# Mutating a minibinder against ribosomal RNA small subunit methyltransferase D

The target was ribosomal RNA small subunit methyltransferase D from Gammaproteobacteria.

Target sequence: MSEVLLARRPKGRRRPQNSLRIIAGRWRSRKIDFIDSIEVRPTPDRIRETLFNWLGTRTPGSRCLDLFAGSGILSIEALSRGAASVTLVDRNPEVVHHIRSTLSHLGGLDTVTLHASHADHFVSGSKEQFDLVFLDPPFSLCDGHTADNNLMLSTLEDLSAHGLLADSAMVYVESPRALDALTLPSKWQIDRYKRAGDVHYGLLSQSSGCPTNGVCV

Starting binder: QPPGEEDAAEVFAPARALIERLLREATDPQARARLQGYLRAAESNPDDPEFIIELRRRVLREQQ

In silico complex, binder last:
Amino acid sequence: MSEVLLARRPKGRRRPQNSLRIIAGRWRSRKIDFIDSIEVRPTPDRIRETLFNWLGTRTPGSRCLDLFAGSGILSIEALSRGAASVTLVDRNPEVVHHIRSTLSHLGGLDTVTLHASHADHFVSGSKEQFDLVFLDPPFSLCDGHTADNNLMLSTLEDLSAHGLLADSAMVYVESPRALDALTLPSKWQIDRYKRAGDVHYGLLSQSSGCPTNGVCV
Amino acid sequence: QPPGEEDAAEVFAPARALIERLLREATDPQARARLQGYLRAAESNPDDPEFIIELRRRVLREQQ
């Protein structure tokens, strides 16, 4: 090497300033790093614990979709707890690349499909059905009270319109607004709802017009 | 052994055995993926009998 500009030693692996703990399952206590970005807002441990307690035995064997994957932590937790597969979507290809690297290290890639895509493009093009959907779009795009001006709500409409929801599917949402102050799209209902600081979160489902015992004609 | 731990083991072992048997019999890739997920979930929660009981019920319902 000529006297090139290596006046300081090459940086080693930078210590992660933003890491997340996997709470339960096969990867319990493992930590993952995420890209430090204004658009990535990882779900805190407390909320993730509540979510997966709500889901209970719905998580094992489930087909999961994460439309605004971000750190990937919800999907990784689901896989750790026995989800059959996860499809992760994020519009930022650097985010997708990082999630792929994390899953390769954990040994989970064989059950994962990754898309660097806008959520609406994925939803309109997909023929797959999902049992669990994680829906955590950027809060700055969720300012309105209706689907016309709230990305979370318009995505709920799209999931239904394009047939991506399996029977009895549950959709997890995060919102900067109280869920009961929103105009949910037709047939959507809140099954679970809590607040943690400025984050409103819950589980939603669709009524299918079937009897309450879940039998459809 | 404490009674709670003994009860959990009595619930866990039959559930795990059921899932393992179904995995040996399954040929459909989607069914195998679901059963592998159930097995991972059971093995991660051996000390939670309510969870294991409900998981076993889900497995059995899917076999109808």

All structures and binding outcomes here were computed from models, not measured.

## Step 1: R34->A and F51->I

Binder R34, in helix 2, lay against target G61, and binder F51, in helix 3, against target T57. With both replaced, the design was expected to be a much weaker binder than the start. It could not be placed reliably on the target. Both side chains shrank, which may have removed useful packing at either site.

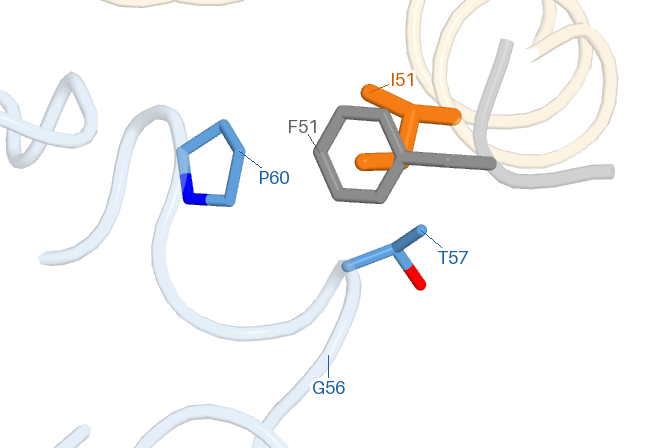
F51->I near target G56, T57 and P60, with the old side chain gray, the new one orange and target residues blue. The close-ups each come from a single predicted structure, whose polar contacts are dashed; only those that persist from model to model count as bonds in the text.

## Step 2: R34->E and R40->K

R34 covered target G61, while R40, also in helix 2, hydrogen-bonded to the backbone of target A83 and touched the similarly charged target R26. A far weaker binder was expected, and its placement was uncertain. Glutamate reversed a charge and lysine lacked arginine's spread of hydrogen-bond donors; either could have mattered.

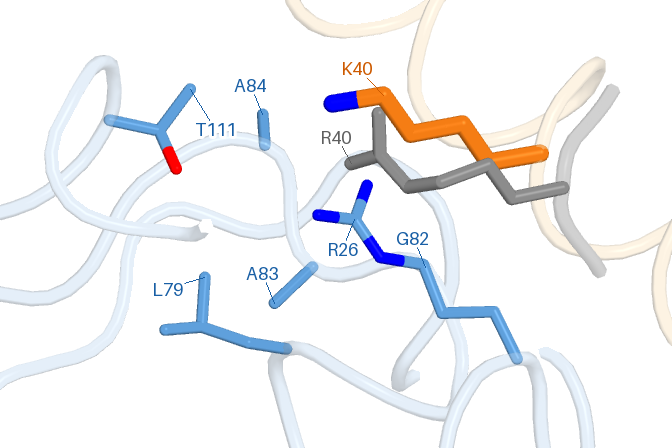
R40->K near target R26, G82, A83 and A84.

## Step 3: R58->S

Binder R58, in helix 3, rested on target T57 and R58 and hydrogen-bonded to the T57 backbone. The serine variant was expected to be a weaker binder. S58 only grazed T57, probably because it was too short to reach the backbone.

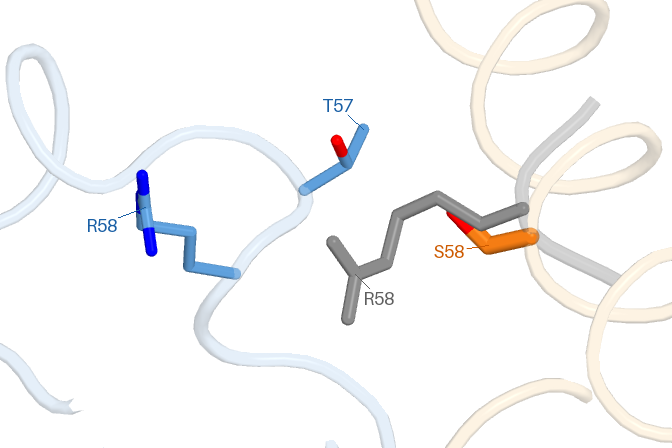
Binder R58->S beside target T57 and R58.

## Step 4: R58->Y

The same arginine, with its bond to the target T57 backbone, became tyrosine. This was expected to make a much weaker binder, and no dependable binding arrangement emerged. Size alone seemed insufficient: a rigid ring probably could not copy arginine's flexible reach.

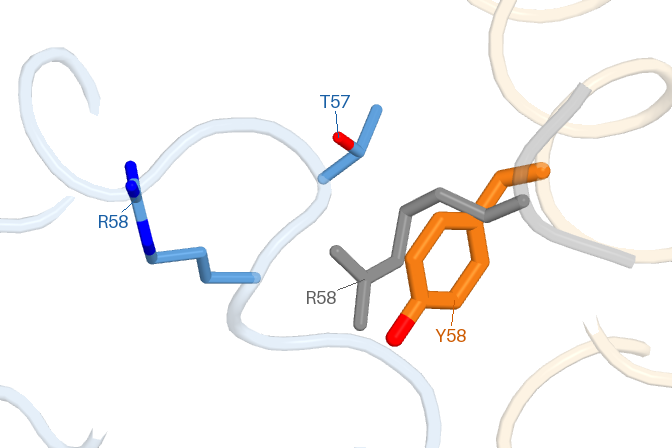
Binder R58->Y beside target T57 and R58.

## Step 5: A33->V and R58->Q

Binder A33, in helix 2, just brushed target A84, and binder R58 held the target T57 backbone. The pair was expected to yield a far weaker binder, whose position remained unresolved. Glutamine may have fallen short of the backbone, although valine's contribution could not be separated.

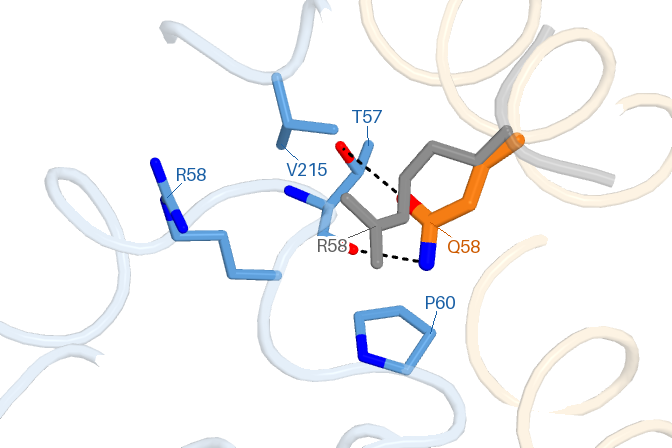
Binder R58->Q near target T57, R58 and P60.

## Step 6: Y38->W and S44->H

In helix 2, Y38 lay over target P60 and G61, and S44 met target G25. A weaker binder was expected. W38 touched P60 and hydrogen-bonded to its backbone, while H44 reached G25 and R26. Binder L55 gained packing and binder R58 a hydrogen bond with target T57, but R40 lost its bond to target A83. The added bulk may have shifted the helix.

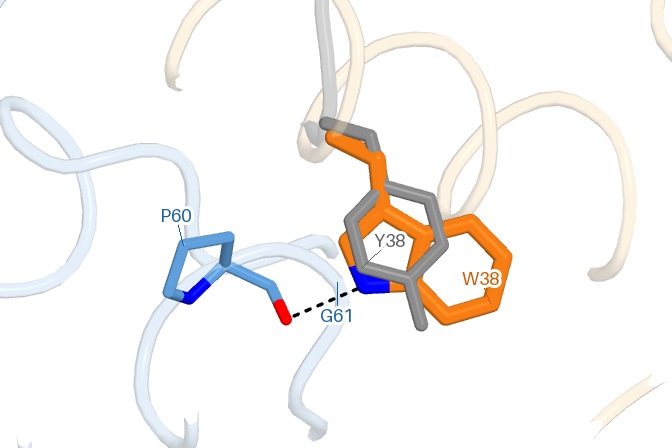
Y38->W beside target P60 and G61.

## Step 7: R34->L and E54->L

R34 contacted target G61, and E54, in helix 3, contacted target T57. The double leucine variant was expected to be a much weaker binder and had no trustworthy placement. These sites may have preferred polar side chains, though neither mutation was tested alone.

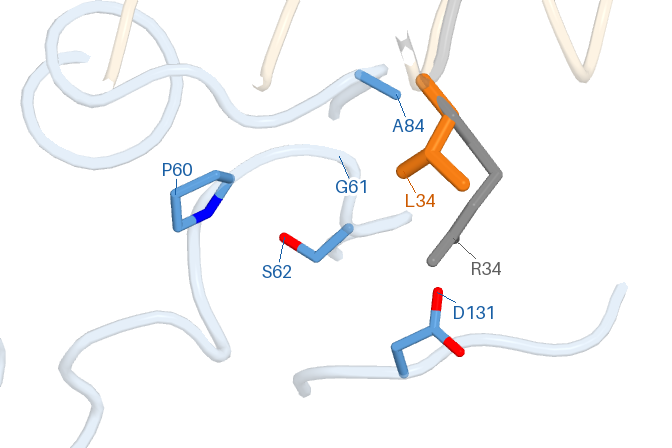
R34->L, overlaid on the earlier design's pose, near target P60, G61 and S62.

## Step 8: L55->Y

Binder L55, in helix 3, sat against the ring of target P60. With tyrosine, the expectation was a far weaker binder. The model gave no convincing complex, perhaps because the aromatic ring was too large for this space.

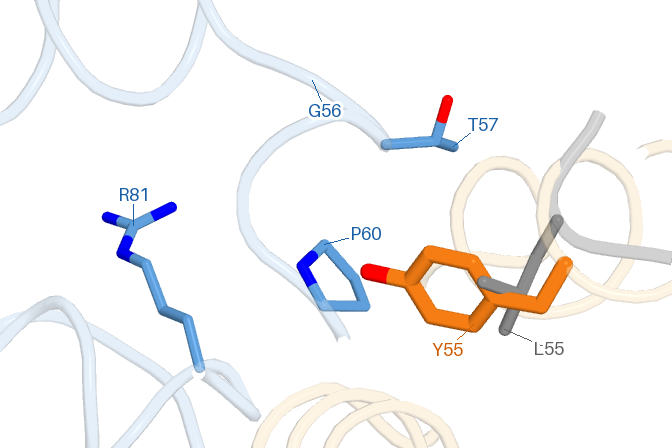
L55->Y, overlaid on the earlier design's pose, near target G56, T57 and P60.

## Step 9: L55->F

Phenylalanine next replaced the leucine facing target P60. It too was expected to be a much weaker binder. F55 touched both T57 and P60, so the contacts did not explain the decline. Taken with tyrosine, it suggested that the ring itself fitted poorly, with or without a hydroxyl.

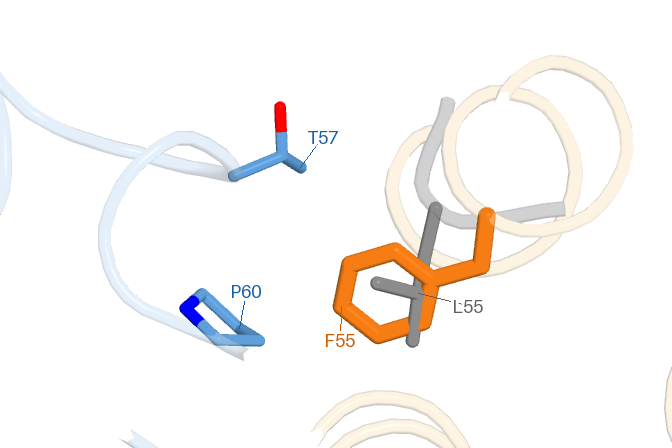
L55->F beside target T57 and P60.

## Step 10: Y38->I and A41->I

Y38 covered target P60 and G61, and A41, a turn further along helix 2, also met P60. A much weaker binder was expected from the two isoleucines, and the design had no settled position. Branching close to the backbone may have crowded the proline, especially where alanine had been.

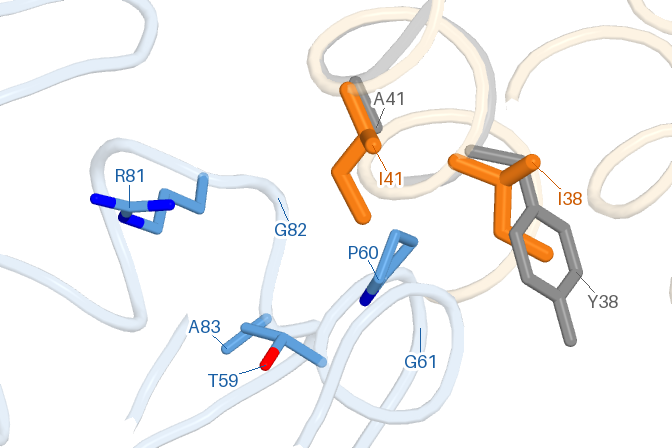
Y38->I and A41->I, overlaid on the earlier design's pose, near target P60, G61 and R81.

## Step 11: F51->M and L55->V

These helix 3 residues contacted target T57 and P60, respectively. The variant was expected to be a weaker binder. M51 reached both, but V55 kept no consistent contact, and binder R58 stopped packing against T57. Valine was plausibly too short, though losing the ring at 51 could also have contributed.

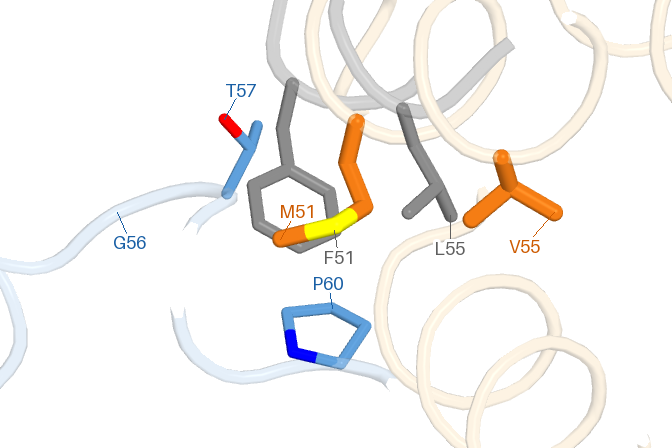
F51->M and L55->V near target G56, T57 and P60.

## Step 12: F51->L

Here the phenylalanine against target T57 changed alone. The expected result was a weaker binder. L51 still touched T57, binder A33 gained contact with target A84, and binder R58 bonded to the target P60 backbone. Those gains did not explain the outcome; the flat ring may simply have fitted better.

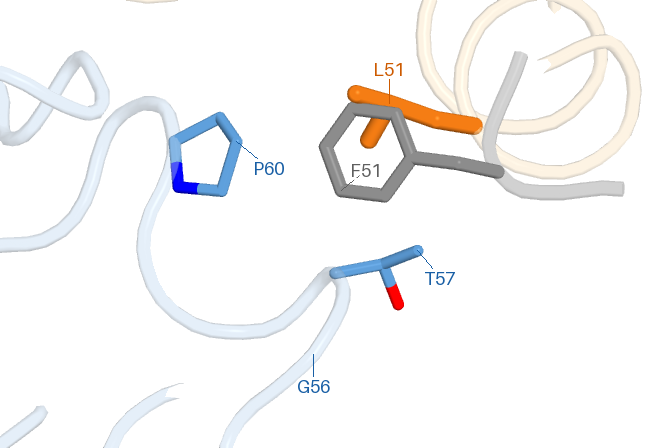
F51->L near target G56, T57 and P60.

## Step 13: R40->K and A41->L

R40 touched target R26 and bonded to the target A83 backbone, while A41 faced target P60. Together the mutations were expected to give a far weaker binder, and its docking was uncertain. Losing arginine's bond or crowding the proline could each account for this.

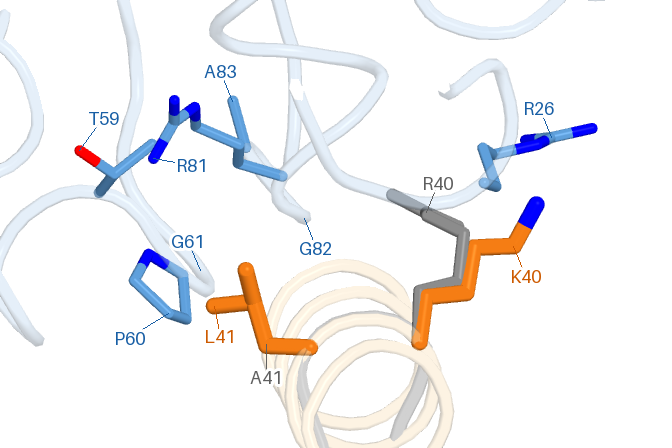
R40->K and A41->L, overlaid on the earlier design's pose, near target R26, P60 and A83.

## Step 14: Y38->H

Histidine replaced the tyrosine over target P60 and G61. The variant was expected to be about as strong a binder as the start, which remained the running best. H38 touched P60 but not G61, suggesting that the glycine contact was dispensable at this position.

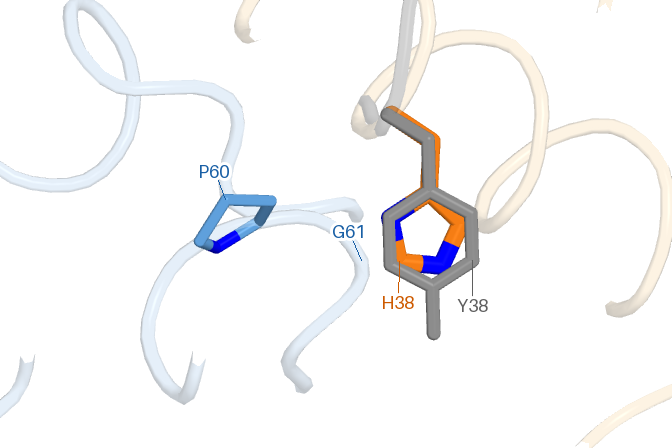
Y38->H beside target P60 and G61.

## Step 15: Y38->Q

The same tyrosine, lying over target P60 and G61, became glutamine. This design was expected to be a stronger binder and became the running best. Q38 kept the P60 contact, while binder L55 gained packing and binder R58 another hydrogen bond with target T57. A slim, flexible side chain may have let the helices settle better, although the same T57 gains had not sufficed in step 6.

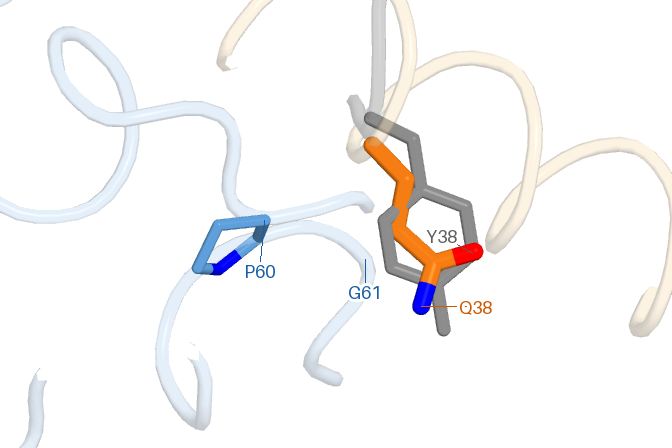
Y38->Q beside target P60 and G61.

## Step 16: P3->Y and Q30->R

In the running best, now carrying Q38, loop residue P3 had no lasting target contact, and Q30, in helix 2, touched target R63. A stronger binder was expected, and both mutations were carried forward. Y3 made no regular contact. R30 stayed against R63 despite their shared charge, hydrogen-bonded to the target G61 backbone and formed a salt bridge with target D131. These bonds were the likely source of the gain, but neither mutation was isolated.

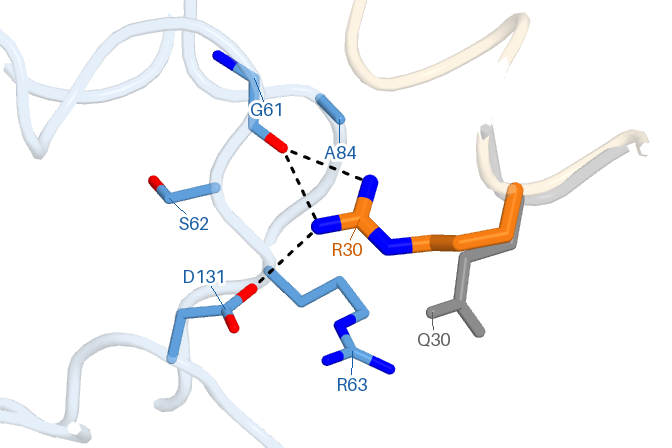
Q30->R near target G61, R63 and D131.

## Step 17: Q36->K and S44->H

Both lay in helix 2, where Q36 had no stable target contact and S44 touched target G25 and now bonded to the target R26 backbone. The design was expected to be a comparable binder to the running best, and neither mutation was kept.

K36 remained uninvolved, and H44 packed against G25 and R26 without serine's bond. Binder D47 gained a salt bridge with target R28, and F51 reached target G56 and P60, but binder R58 lost its bond to the target T57 backbone. Gains and losses apparently offset each other.

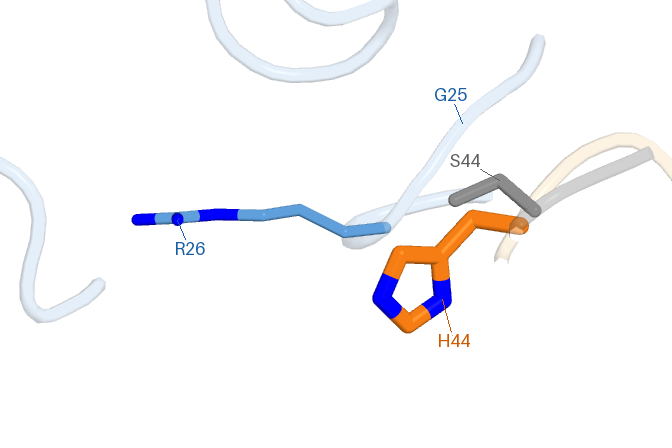
S44->H beside target G25 and R26.

## Step 18: E10->Q

Binder E10, in helix 1, had no persistent contact with the target. An equally strong binder was expected, more or less, and the running best stood. Q10 made no contact either, so this charge probably mattered little to the interface.

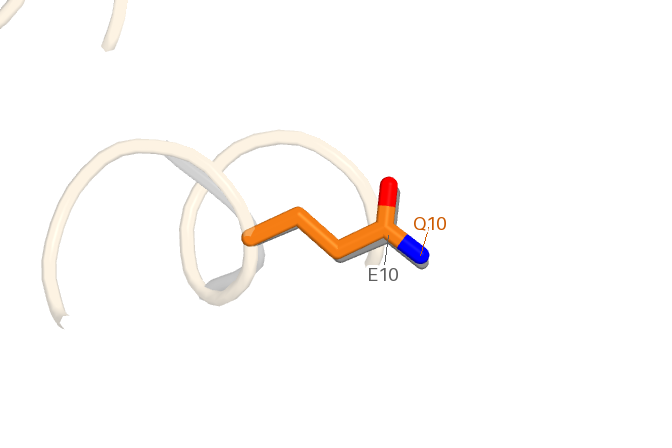
E10->Q, with no target residue close enough to be drawn.

## The final design and what the target wants

The best design overall came from step 16 and carried P3->Y, Q30->R and Y38->Q. It was expected to be a much stronger binder than the start, with a confidently modelled interface.

Final binder: QPYGEEDAAEVFAPARALIERLLREATDPRARARLQGQLRAAESNPDDPEFIIELRRRVLREQQ

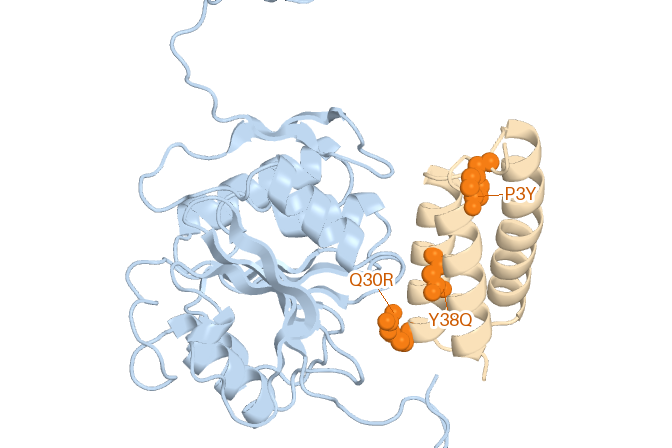
The final complex, with the target pale blue, the binder pale orange and side chains that differ from the start as orange spheres.

The predictions favored close packing of helices 2 and 3 around the target loop spanning T57 to G61. Around target P60, they favored glutamine at binder position 38, a small alanine at 41 and leucine at 55. Against target T57, they favored phenylalanine at 51 and arginine at 58, with E54 alongside.

Polar contacts surrounded this patch. Binder R30 reached target D131 and the G61 backbone, R40 bonded to the A83 backbone, and S44 to the R26 backbone, while R34 covered G61. Nearby target arginines did not rule out binder arginines that had hydrogen-bond partners. Support for R30, R34, R40, A41 and E54 came only from paired mutations, and so was less certain.

The predictions argued against aromatic rings at 55, leucine at 51, serine or tyrosine at 58 and, more tentatively, larger side chains at 41. Fit seemed to matter more than bulk, since extra contacts often came without stronger predicted binding.